The target is a MerR family transcriptional regulator from Micromonosporaceae. Its binding site is mostly helical, with some loop, and combines aromatic side chains with positively charged arginines.

Target sequence: MVVVIVRIGELAARTGASVRSLRYYEEQGLLTAERDPAGRRRYAESAVARVALIRRGFSASLSSRVIADLLPLLEAECLPRLRALLDAERERLEAQIDAMTQARVRLDEVIAIATDPTWTCDT

The starting design is a 64-residue minibinder: MPDFDRAVEFIDARVIQANGDVSYEELEALAAEAHARDPGVDPDDVRALARDILDEIIERLRQQ

All structures and outcomes here are computed predictions, and none has been confirmed by experiment. Each mutant is made from, and compared with, the best design so far, called the template.

We begin with D to I at position 42, in a binder loop, where the aspartate rests against target S63 and forms a salt bridge with target R65. Here's what the replacement does to this binder: it sharply lowers predicted affinity. No reliable bound arrangement emerges, plausibly because isoleucine cannot pair with the arginine. The template keeps D42.

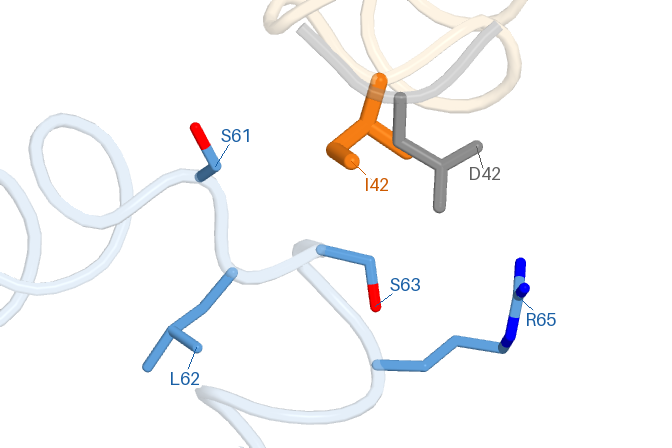
D42I overlaid on the template's pose, with the old side chain gray, the new one orange, and target S61, L62, S63 and R65 blue. These views use one predicted model apiece and draw its polar contacts as dashes; the description keeps to bonds found in a majority of the models.

Next is L to F at position 49, in binder helix 3, where the leucine lies against target Y24. In the presence of phenylalanine, modelled binding appears diminished. The mutant's placement is uncertain, but the larger, rigid ring may fit poorly beside the tyrosine. L49 stays.

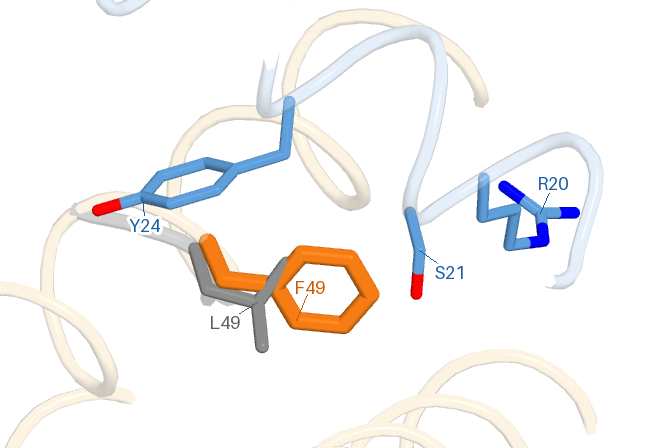
L49F with target R20, S21 and Y24.

In binder helix 1, take D to Y at position 5. The aspartate hydrogen-bonds to target S21 and pairs with target R55. For this mutant, the interface is predicted to bind far worse. No dependable complex results; losing the charge and adding a bulky ring could both contribute. D5 is retained.

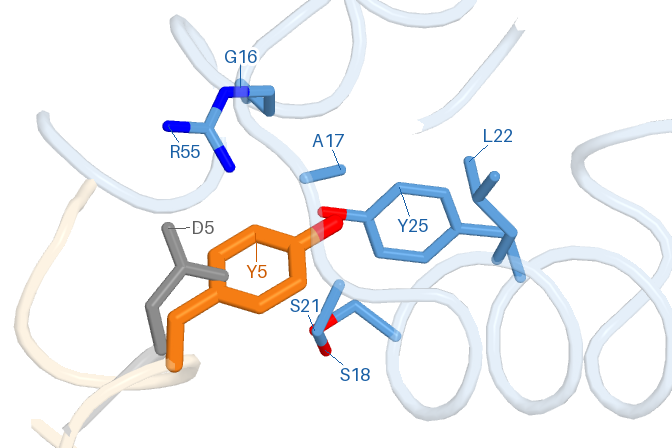
D5Y overlaid on the template's pose, near target S18, S21, Y25 and R55.

Consider D to H at position 52, in helix 3, where the aspartate sits near the negatively charged target E27. Within the binder, this change increases predicted affinity. The histidine packs against target R23, Y24 and E27 and hydrogen-bonds to the Y24 backbone, although binder F4 and D5 lose touch with target S21. Relief of repulsion and added packing probably outweigh that loss. This mutant becomes the template.

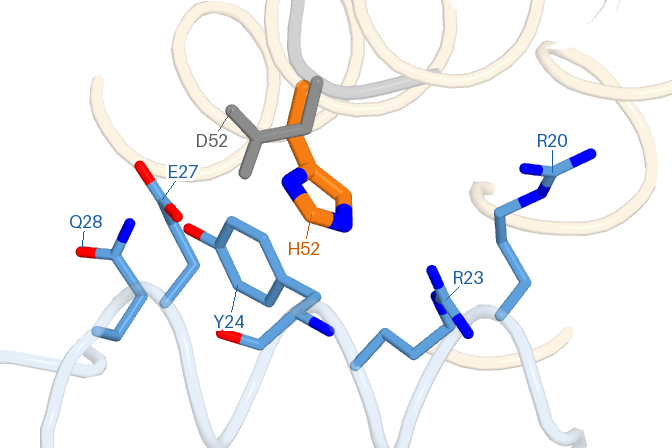
D52H with target R23, Y24 and E27.

Further along helix 3 comes E to T at position 56. The glutamate forms salt bridges with target R20 and R23 and also leans on R23. The replacement greatly lowers computed affinity, leaving the binder without a trustworthy placement. Short, neutral threonine presumably cannot engage the arginines. E56 remains.

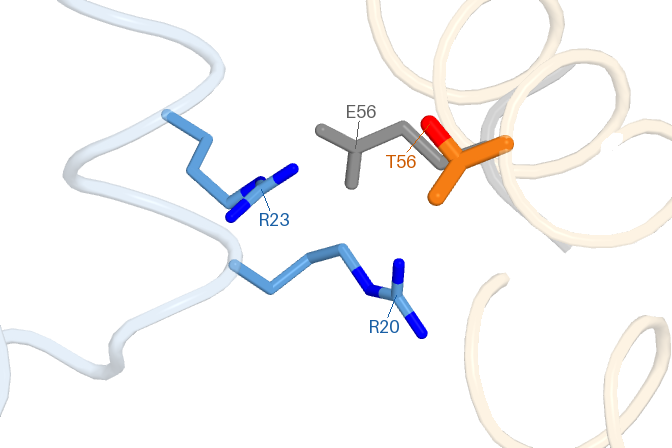
E56T overlaid on the template's pose, beside target R20 and R23.

Now take A to M at position 48, in helix 3, where the alanine touches target Y24. With methionine present, modelled binding appears enhanced. The longer side chain keeps that contact and reaches target Q28, likely filling space that a methyl group leaves empty. M48 joins H52 in the template.

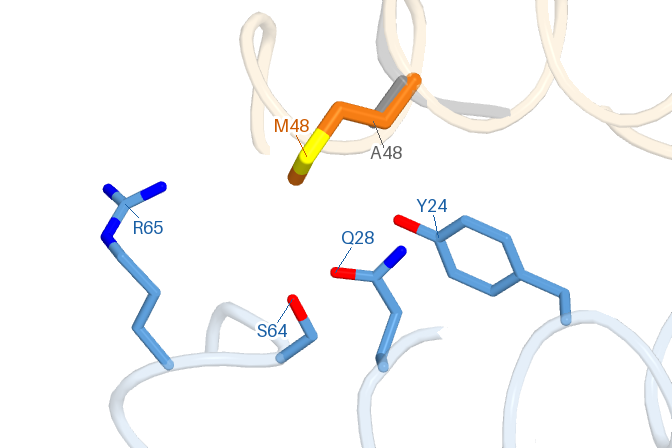
A48M with target Y24, Q28, S64 and R65.

With E to M at position 56, we return to the glutamate that bridges target R20 and R23. This mutant is expected to bind far worse. Methionine packs against both arginines, but the binder shifts, and its I53 and R60 no longer lie beside target R20. Length and packing apparently cannot substitute for negative charge, and the template keeps E56.

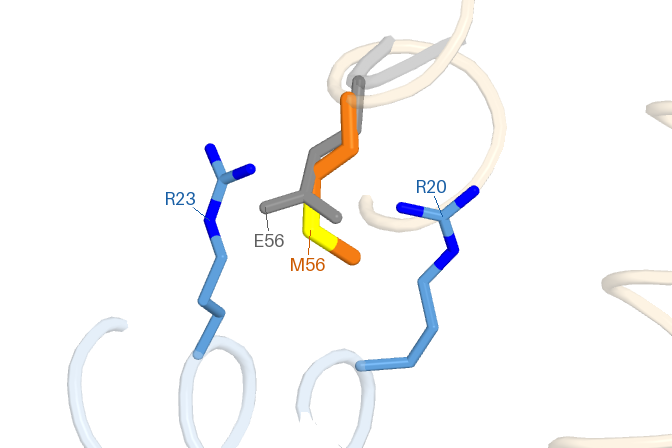
E56M with target R20 and R23.

In helix 1, D to S at position 12 replaces an aspartate that forms a salt bridge with target R20. The change greatly decreases the binder's predicted affinity. No convincing complex is found, which suggests that a hydroxyl is a poor stand-in for a carboxylate here. D12 stays.

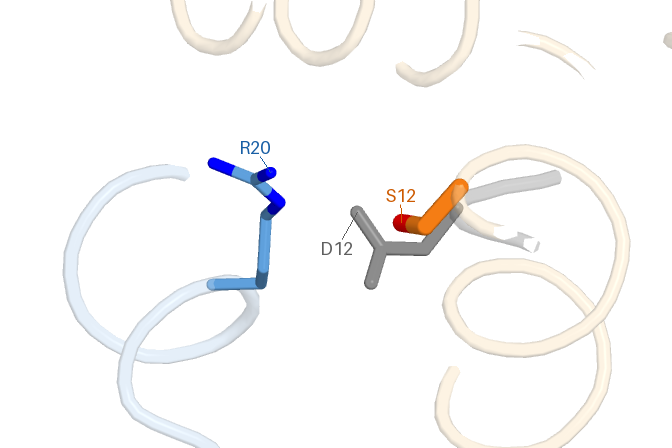
D12S overlaid on the template's pose, beside target R20.

Also in helix 1 is F to L at position 4, where the ring nestles against target Y24, Y25 and F58. Here's what leucine does: it lowers predicted affinity by a wide margin. It still touches Y24 and F58 but misses Y25. Binder D5 regains its hydrogen bond to target S21, while binder H52 loses its bond to the target Y24 backbone. The smaller side chain probably underfills this aromatic patch, and F4 is kept.

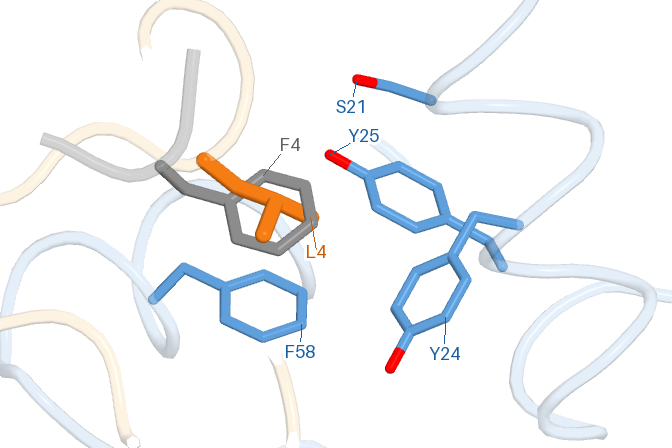
F4L with target S21, Y24, Y25 and F58.

Consider D to K at position 45, in helix 3. The aspartate hydrogen-bonds to target Y24 and to both the side chain and backbone of target S64, while packing against S63 and S64. In the presence of lysine, modelled binding appears greatly diminished. The bound arrangement is unresolved, but a long, positive hydrogen-bond donor seems ill suited to a niche that holds a compact acceptor. D45 remains.

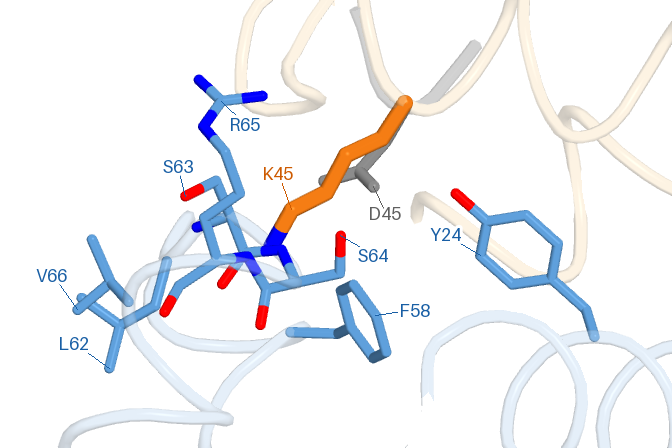
D45K overlaid on the template's pose, near target Y24, S63, S64 and R65.

The replacement of L to D at position 49 revisits the leucine resting on target Y24. For this mutant, the interface is computed to bind far worse, and no reliable placement emerges. Burying a charge against the ring is likely costly. Together with the phenylalanine result, this suggests that both nonpolar character and shape matter. The template keeps L49.

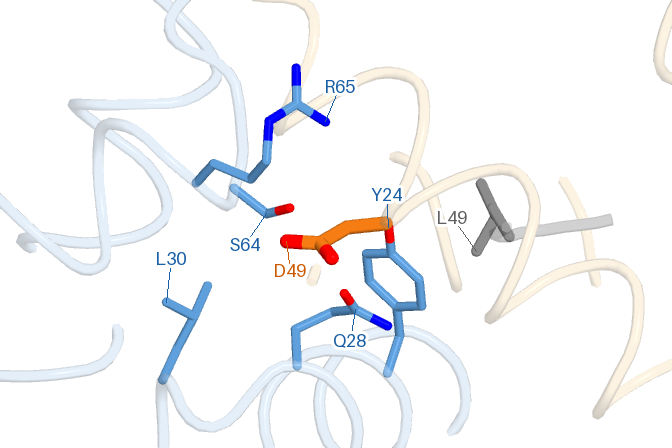
L49D overlaid on the template's pose, near target Y24, Q28 and S64.

Next is D to R at position 44, in helix 3, where the aspartate pairs with target R65. Within the binder, this change decreases expected affinity. The new arginine sits close to R65, so attraction presumably gives way to repulsion. D44 is retained.

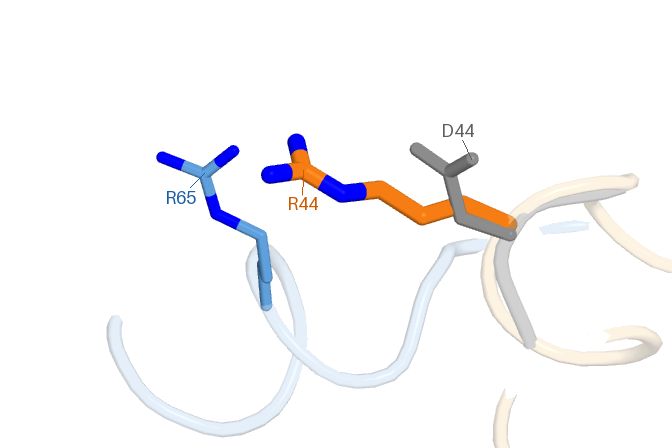
D44R with target R65.

With D to A at position 12, we again replace the helix 1 salt-bridge partner of target R20. Alanine lowers predicted affinity steeply, and the binder cannot be placed with confidence. Since serine and alanine fare alike, the missing negative charge is the likely common cause. D12 stays.

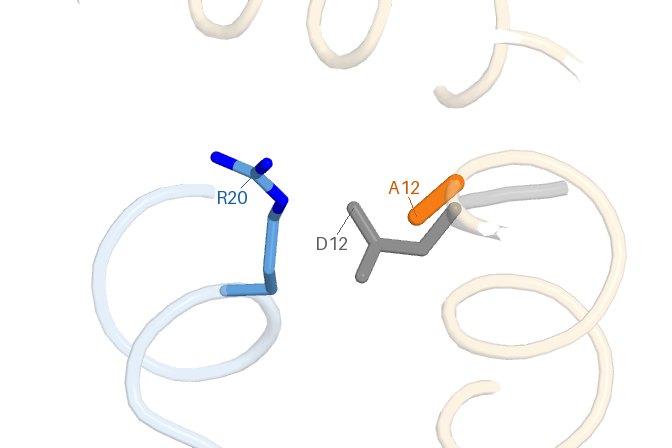
D12A overlaid on the template's pose, beside target R20.

Now take D to P at position 45, the aspartate hydrogen-bonded to target Y24 and S64. With proline present, computed binding appears much diminished, and no credible complex emerges. Proline may distort the helix, but it shares with lysine a simpler probable defect, the absence of the carboxylate that accepts hydrogen bonds. The template is unchanged.

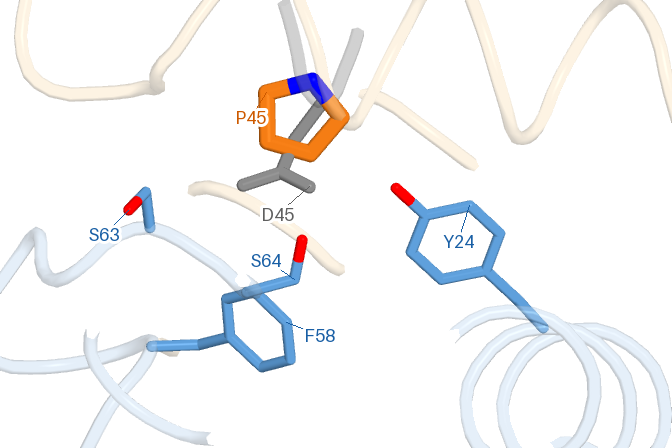
D45P overlaid on the template's pose, near target Y24, F58, S63 and S64.

Consider M to I at position 48, where the methionine lies across target Y24 and Q28. The isoleucine mutant is predicted to bind far worse. It touches Y24 but no longer Q28, and binder H52 loses its packing on target R23 and its bond to the Y24 backbone, although binder F4 and D5 regain contact with target S21. Like alanine, branched isoleucine seems to lack the necessary reach. M48 remains.

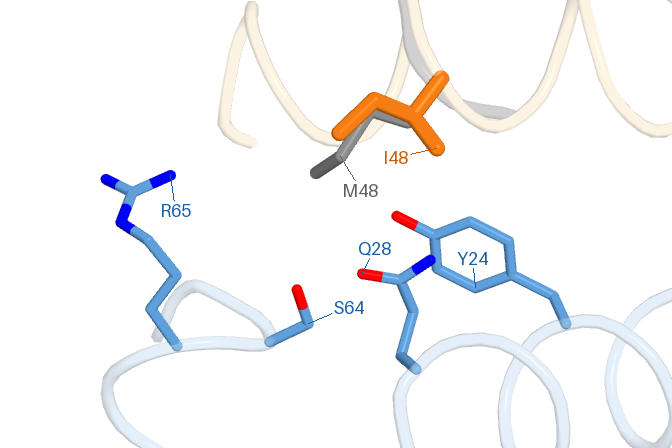
M48I with target Y24, Q28, S64 and R65.

The replacement of E to R at position 56 alters the glutamate paired with target R20 and R23. This change strongly decreases the binder's modelled affinity. No well-defined complex results, probably because a positive charge now faces the arginines. Threonine, methionine and arginine all point toward a need for an acid here, and E56 stays.

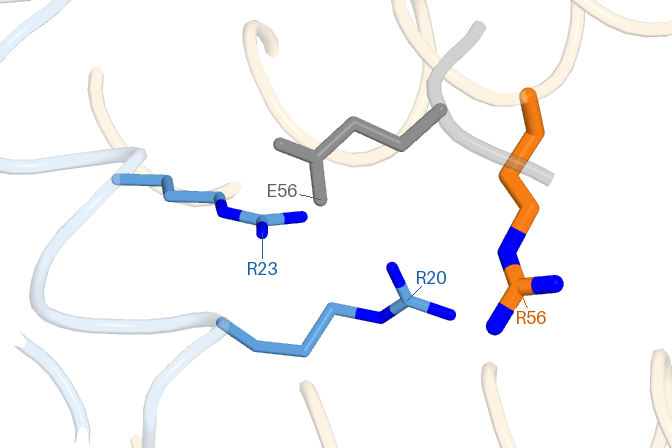
E56R overlaid on the template's pose, beside target R20 and R23.

Back in helix 1, F to H at position 4 changes the ring that meets target Y24, Y25 and F58. Here's what histidine does to this binder: it greatly lowers expected affinity. Its contacts cannot be assigned reliably. Read alongside leucine, this smaller, more polar ring suggests that the patch prefers a large, nonpolar aromatic. F4 is kept.

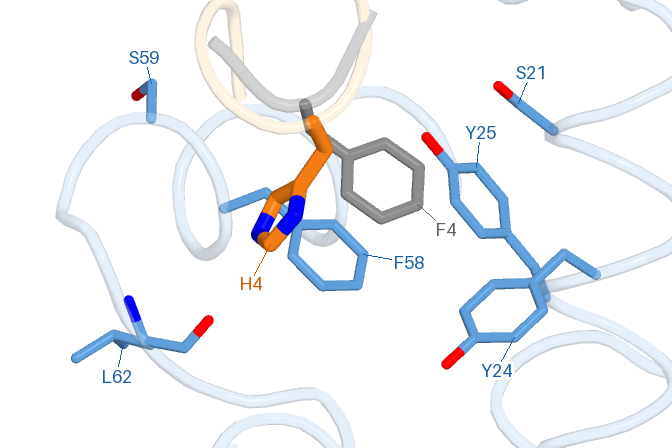
F4H overlaid on the template's pose, near target Y24, Y25 and F58.

In helix 3, take R to E at position 60, where the arginine lies near the similarly charged target R20. In the presence of glutamate, predicted binding appears enhanced. The new side chain forms salt bridges with target R20 and R23, while binder I53 loses contact with R20. Exchanging repulsion for attraction is the likely reason for the gain. This mutant becomes the template.

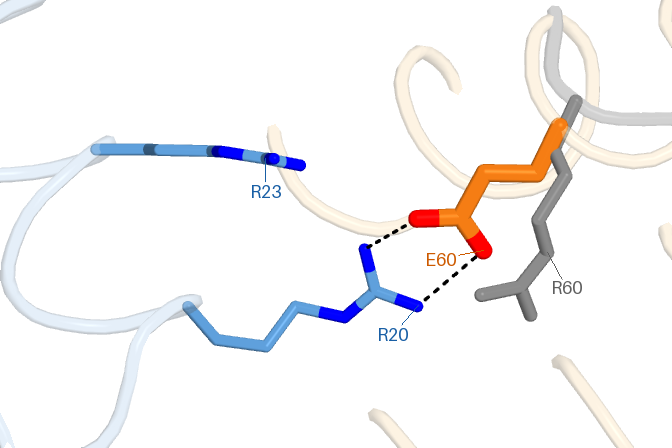
R60E with target R20 and R23.

The best design overall carries H52, M48 and E60. It ranks far above the starting design, and its interface is predicted with confidence.

Final sequence: MPDFDRAVEFIDARVIQANGDVSYEELEALAAEAHARDPGVDPDDVRMLARHILDEIIEELRQQ

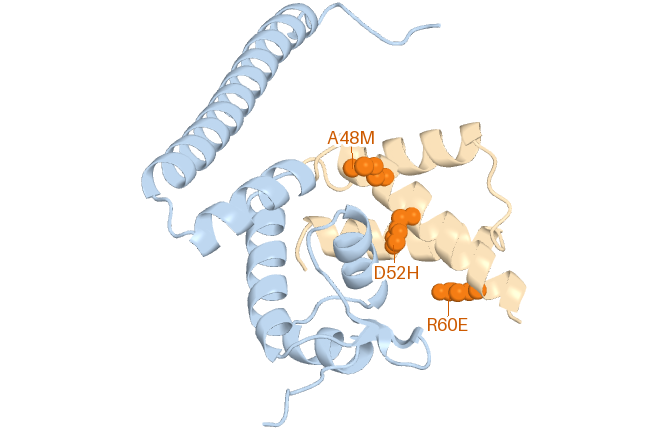
The whole final complex, with the target pale blue, the binder pale orange, and the side chains that differ from the start as orange spheres.

What does this target want from a binder? The predictions favor acidic side chains facing its arginines: binder D12 at target R20, E56 and E60 at R20 and R23, D5 at R55, and D42 and D44 at R65. They also favor aspartate at binder position 45, where it hydrogen-bonds to target Y24 and S64.

Around target Y24, the predictions favor a close fit. That means a large nonpolar ring at binder position 4, a long, flexible methionine at 48 that reaches target Q28, leucine at 49, and histidine rather than aspartate at 52, near target E27. They argue against neutralizing or reversing the interface's paired acids, setting like charges side by side, shrinking the side chains at 4 and 48, or putting a bulky ring or an acid at 49.